# Side-chain swaps in a minibinder against an internalin Ig-like domain protein

The target is an internalin Ig-like inter-repeat region domain-containing protein from Bacillaceae.

Target sequence: MNGTPIQLKHVTEIRDGARKEIVVIEANGLYYLKGDATYVTFEEMYEGETIKNVVKIANDEVVVLRSGAISMRHTFRKQSETIGTYESPMARWEMKTKTEQVLYQYNEKAKKGKLFFSYILHLSGKHVGRHAVTMSFKEAKK

Starting binder: MRLRGEDFREVVEFFRRLLREARSGEEAERIFRIFYRNAEAGGPFMAAFARALRDAYREYVRSQ

Backbone model:
Amino acid sequence: MNGTPIQLKHVTEIRDGARKEIVVIEANGLYYLKGDATYVTFEEMYEGETIKNVVKIANDEVVVLRSGAISMRHTFRKQSETIGTYESPMARWEMKTKTEQVLYQYNEKAKKGKLFFSYILHLSGKHVGRHAVTMSFKEAKK
Amino acid sequence: MRLRGEDFREVVEFFRRLLREARSGEEAERIFRIFYRNAEAGGPFMAAFARALRDAYREYVRSQ
């Protein structure tokens, strides 16, 4: 166990034309530093299956690794277009993102971190929406 | 079933065909749950796919 326990809230706002959807995840996880990068890890449960998340934050870049019931690794780089893969038992798709912003702040006094990033998402060449993600976390109390 | 490299909208059309061929409402609901559960595991990254599946299922139910 190599990290500080945290509570986190991960909110994604998705816009596709006039449509707006919000996906909220609340979880307990771990926070740690390695080199110049910040790592946040947490688990999600879907129908009794676990998905493990690793979020690496460094140098205007966010790397998201999700594993378990699905498999995904993707880099979101500020003002850049990047390609990754999403895989589930049912399907495998190419993820292409044009990332607009990446902003990360950690408040040492409050022991709280906040990550914001936004991007346009294409799945296998088809535009599926604009995502705005806010992930906030704080040290968990004993 | 081979879904690799396909537009998720093509997957939704395959799903619609399975619903039309379902022999009962119970079978249709089972088909929906399999597809929808898969989409939900993708979280926000698969939200458009999940929404399209839900919309297609609701349309099917109303037409019955």

All structures and binding effects described here come from computation rather than experiment.

## Around target M90 and W93

The first candidate carries F49->G, in binder helix 3, where the phenylalanine rests against target W93. Predicted affinity falls, and the starting design remains the running best. No reliable bound structure emerges, perhaps because glycine both removes the aromatic contact and loosens the helix.

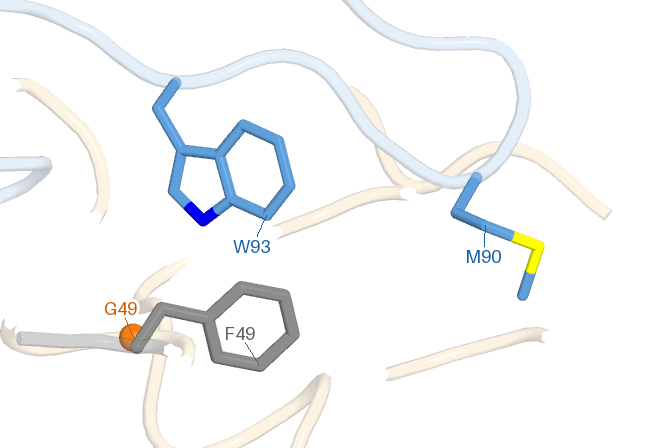
F49->G beside target M90 and W93, with the old side chain gray, the new one orange and target residues blue. Only one of the repeated predictions is pictured each time, with dashes for its possible hydrogen bonds; only those that persist from model to model count as bonds in the text.

M1->F replaces the binder's first residue, which only grazes target M90. Predicted affinity is essentially unchanged, and the swap is not kept. The ring settles against M90, but that gain may be offset by the loss of binder R37's salt bridge to target E47 and binder G42's hydrogen bond to target Y86.

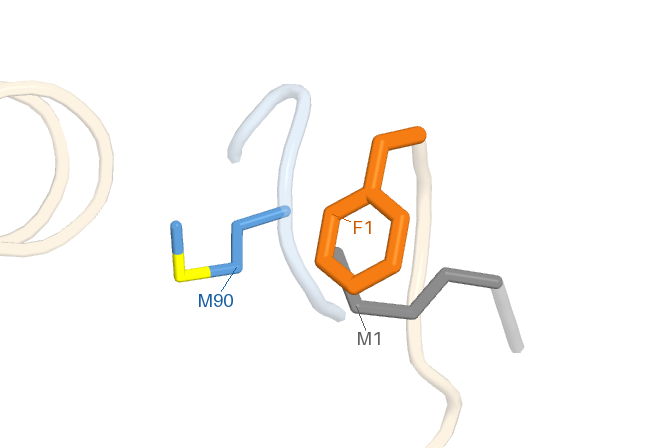
M1->F near target M90, with the old binder superposed on the new pose.

D7->Y/A41->N alters a loop aspartate lying against target K126 and a helix 2 alanine in light contact with target Y46, I51, R66, I70 and Y86. This is a far poorer predicted binder. It has no dependable pose, and neither swap can be blamed individually.

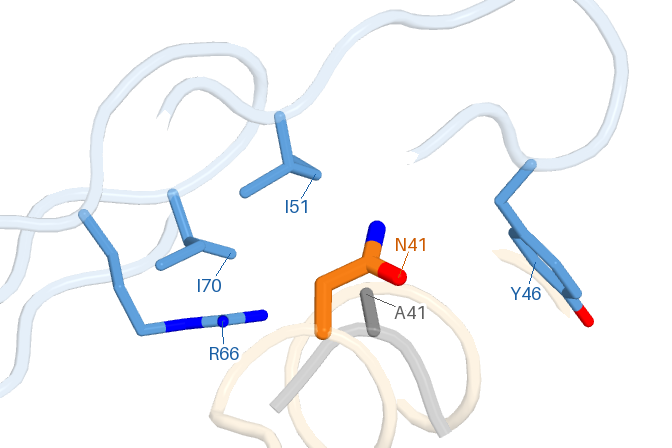
A41->N among target Y46, I51, R66 and I70.

In the binder's N-terminal loop, E6->L replaces a glutamate that skims target W93 and S124. Predicted affinity rises sharply, making this the running best. The L6 backbone hydrogen-bonds to W93, while binder R4, V11 and F45 gain contacts with target E87, W93 and V64, respectively. Since the leucine side chain finds no close partner, it probably acts by changing how the loop sits.

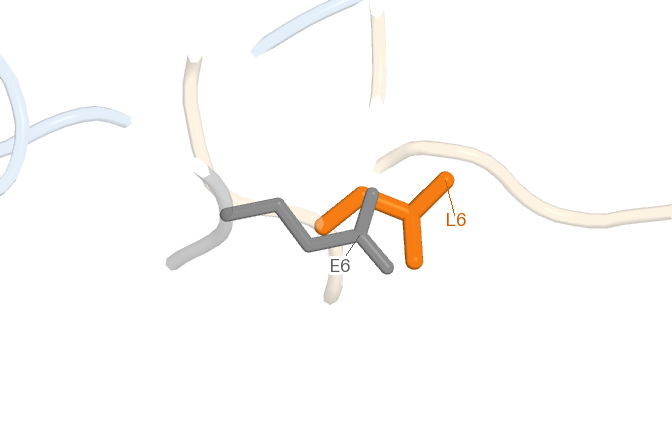
E6->L, with no target residue near enough to be drawn.

## Binder helices 1 and 2

R9->D/A41->L reverses a helix 1 charge lying against the positive target K126 and enlarges the alanine near target Y46 and I70. The modelled interface improves, and both swaps are carried forward. Binder D9 forms a salt bridge with K126, and L41 nestles among target Y46, E49, A69 and I70. Charge complementarity and fuller packing are both plausible causes, but their shares cannot be separated.

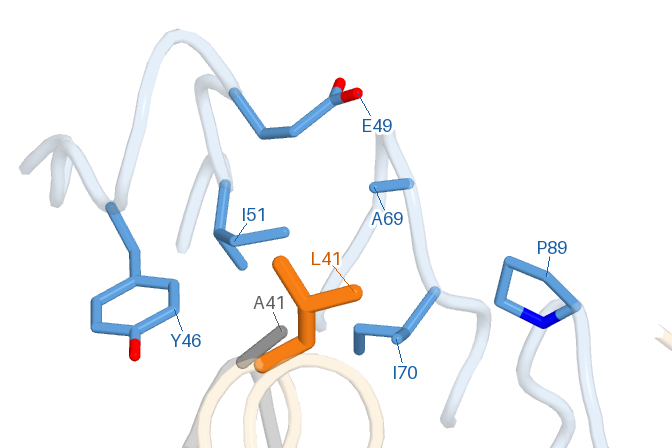
A41->L with target Y46, E49, I51, A69, I70 and P89.

Within helix 2, F35->G/G42->P changes a ring that leans on target M90 and a glycine whose backbone hydrogen-bonds to target R66. Predicted affinity falls steeply, and the binder cannot be placed with confidence. Both incoming residues tend to destabilize helices, so either could disturb this binding surface.

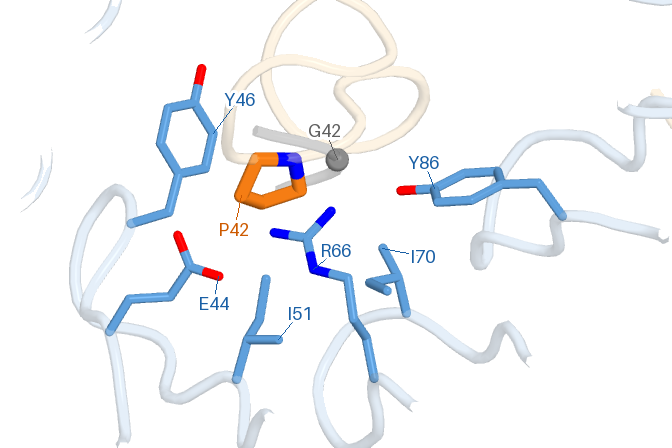
G42->P with target E44, Y46, I51, R66, I70 and Y86.

F35->P/R37->E replaces the same phenylalanine, along with a helix 2 arginine that contacts target Y46 and forms salt bridges with target E47 and E49. The modelled interface deteriorates severely. Binder P35 still touches target M90, but E37 now puts a negative charge beside target E47. Repulsion, helix distortion by proline, or both are likely responsible.

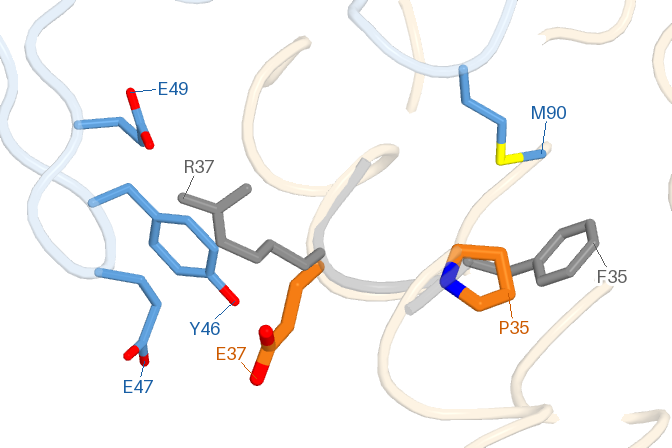
R37->E and F35->P with target Y46, E47, E49 and M90.

## The binder's N-terminal loop and target E87 to W93

D7->L changes a loop aspartate that, in the running best, only brushes target W93 and S124. The candidate is a better predicted binder and becomes the running best. The leucine itself scarcely reaches S124, but binder L3 gains a backbone hydrogen bond to target R92 as binder L6 loses its bond to W93. The benefit may therefore come from a rearranged loop.

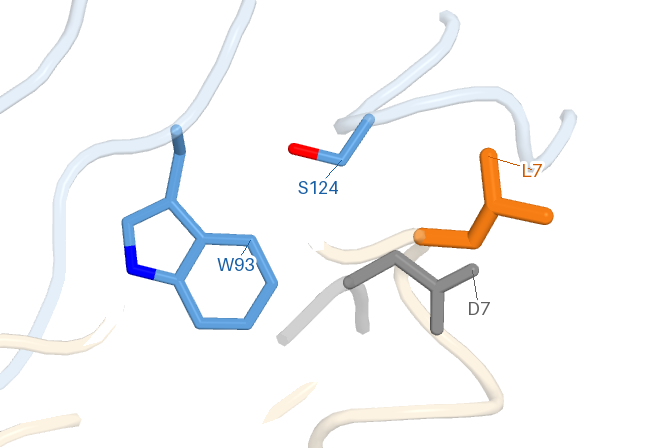
D7->L near target W93 and S124.

R2->N removes a loop arginine that pairs with target E87, hydrogen-bonds to the target S88 backbone and lies across target M90 and A91. Predicted affinity holds about level, and the running best stays. Binder N2 keeps only a faint contact with M90, suggesting that the arginine's interactions bring little net benefit.

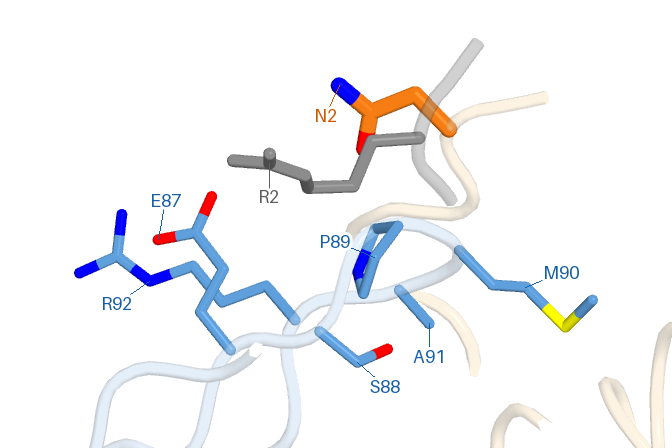
R2->N beside target residues E87 through R92.

In L6->K/N38->M, the loop leucine lies at the fringe of target S124, while the helix 2 asparagine hydrogen-bonds to target S88 and touches target M90. The result is a poorer predicted binder. Binder M38 contacts target P89 and M90 but gives up the hydrogen bond, and K6 remains peripheral. Binder L3 also loses its backbone bond to target R92, so lost polar contacts may outweigh the added packing.

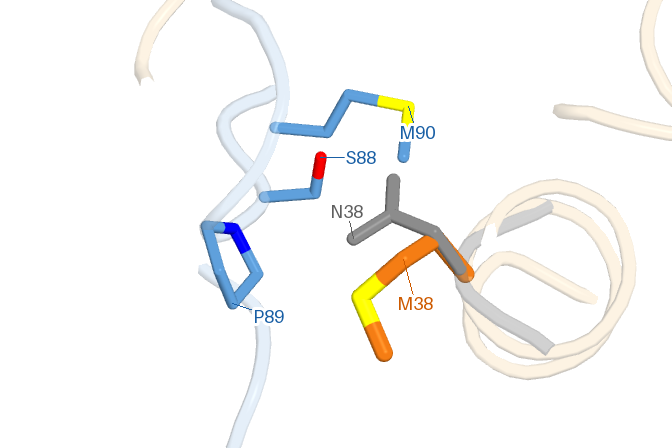
N38->M with target S88, P89 and M90.

R2->N/A48->G again replaces the arginine paired with target E87, now together with a helix 3 alanine resting on target V128. Predicted affinity rises, and both swaps join the running best. Neither new residue makes much contact, but binder R4 takes up a salt bridge with E87 and binder L3 shifts onto target M90. Because R2->N alone is neutral, the gain points to A48->G or the combination, though the contacts do not explain how glycine would help.

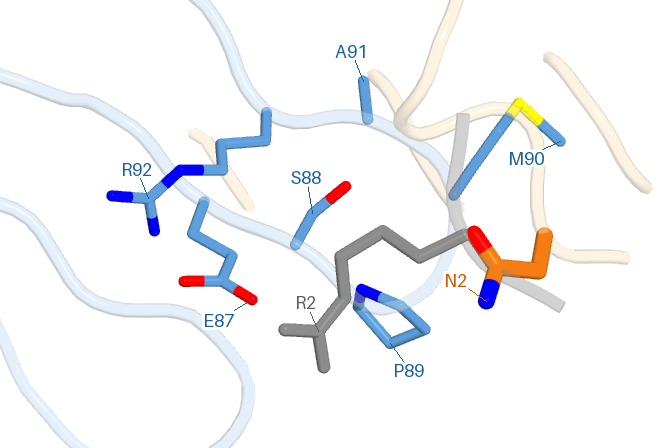
R2->N with target E87, S88, P89, M90, A91 and R92.

## Binder loops and adjoining helices

R4->D/F8->M changes the loop arginine that bridges to target E87 and hydrogen-bonds to the target backbone at S88 and M90. It also replaces a helix 1 ring seated against target W93, L123, K126 and V128. The modelled interface deteriorates. Binder M8 retains the ring's partners, whereas D4 engages only target R92, with a salt bridge. The lost arginine network is a likely cause, although methionine may also fit less well.

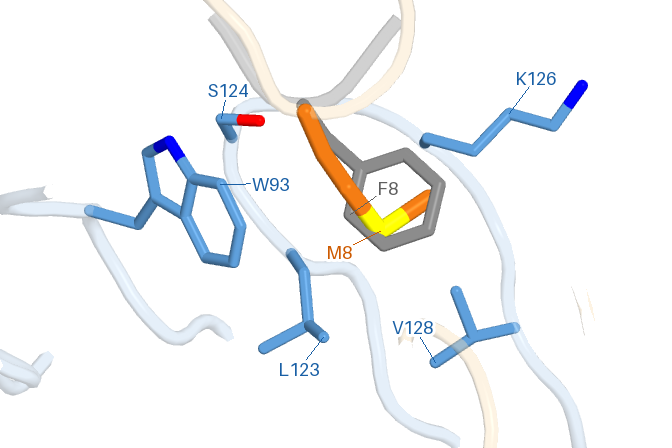
F8->M among target W93, L123, S124, K126 and V128.

Between helices 2 and 3, G43->A adds a methyl group to a residue just within reach of target R66. The candidate is a comparable predicted binder and is not retained. A new backbone hydrogen bond to R66 may be balanced by lost packing between binder P44 and target I25.

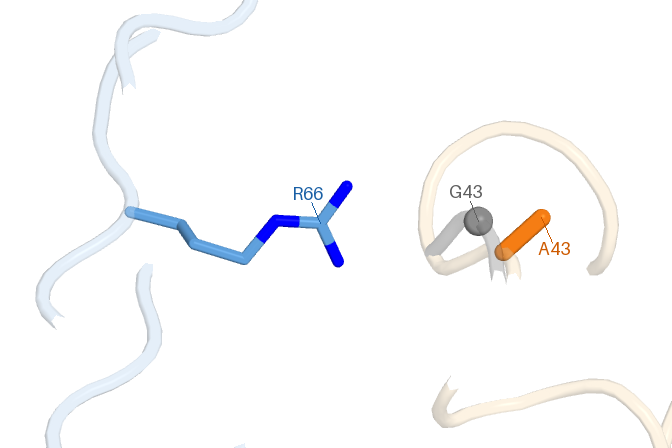
G43->A beside target R66.

In helix 1, D9->A/V11->M replaces the aspartate paired with target K126 and a valine lying against target W93. Predicted affinity falls by a large margin. Binder M11 reaches target A91 as well as W93, but A9 has no stable contact, and binder L3, R4 and F8 lose backbone hydrogen bonds to the target. The missing salt bridge may matter, or the longer methionine may displace the loop.

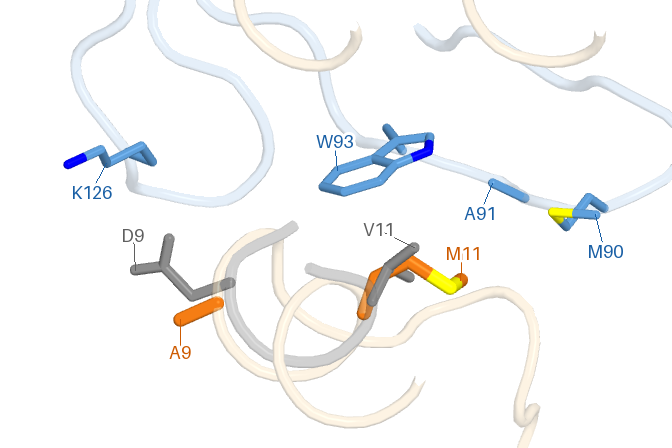
V11->M and D9->A with target M90, A91, W93 and K126.

L3->T/R4->A alters neighboring loop residues whose backbones both bond to target M90, with the arginine also bridging to target E87. This candidate is a poorer predicted binder. Binder T3 hydrogen-bonds to the M90 backbone, but A4 merely grazes target R92. As with R4->D, the result is consistent with a useful arginine without isolating its effect.

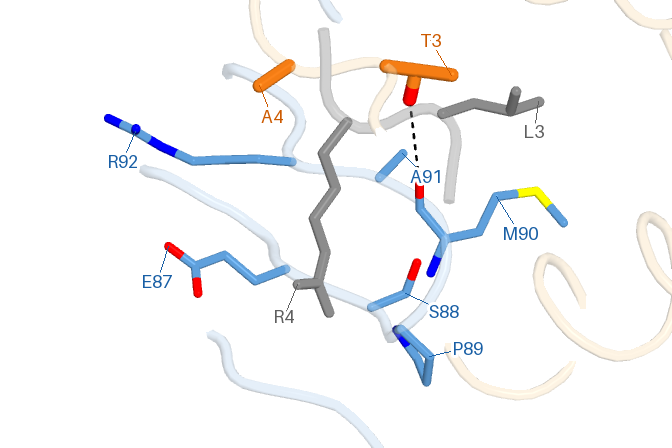
R4->A and L3->T along target residues E87 through R92.

L7->E/F35->V exchanges a loop leucine loosely touching target W93 and S124, and the helix 2 ring on target M90. The modelled interface deteriorates. Binder E7 hydrogen-bonds to S124 and V35 still meets M90, yet binder L3 and F8 lose backbone bonds to the target. Restoring an acid at position 7 may unsettle the loop, and valine may cover M90 less effectively.

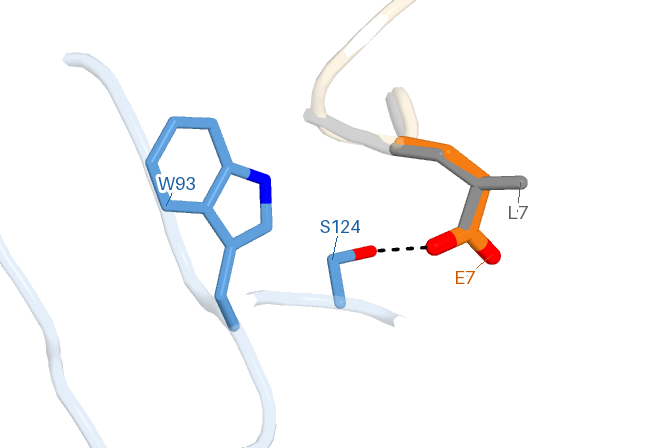
L7->E near target W93 and S124.

## The whole interface

The best design overall carries R2->N/E6->L/D7->L/R9->D/A41->L/A48->G and is a far better predicted binder than the start.

Final binder: MNLRGLLFDEVVEFFRRLLREARSGEEAERIFRIFYRNAELGGPFMAGFARALRDAYREYVRSQ

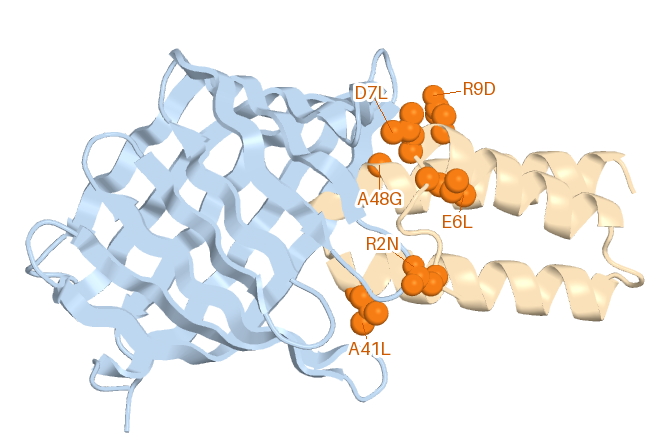
The final complex, with the target pale blue, the binder pale orange and side chains that differ from the start as orange spheres.

The predictions favor a binder that covers the target's nonpolar surface with hydrophobic side chains. Binder F8, V11, M46 and F49 surround target W93, with F49 supported by a single swap. Binder F35 covers target M90, and L41 sits by target Y46 and I51. Binder F45, never varied, lies against target V64, M72, F76 and M95.

Around this core, the favored designs offer matching polar groups: binder R4 for target E87, D9 for target K126, R37 for target E47 and E49, and N38 for target S88. These preferences are inferred from paired swaps. At binder loop positions 6 and 7, leucine is preferred to an acid despite little direct contact, while positions 1, 2 and 43 tolerate the changes tried and position 48 accommodates glycine.

The predictions disfavor stripping the ring from binder position 49. They also disfavor candidates that put proline in helix 2, face target E47 with an acid at position 37, or give up binder R4 or D9.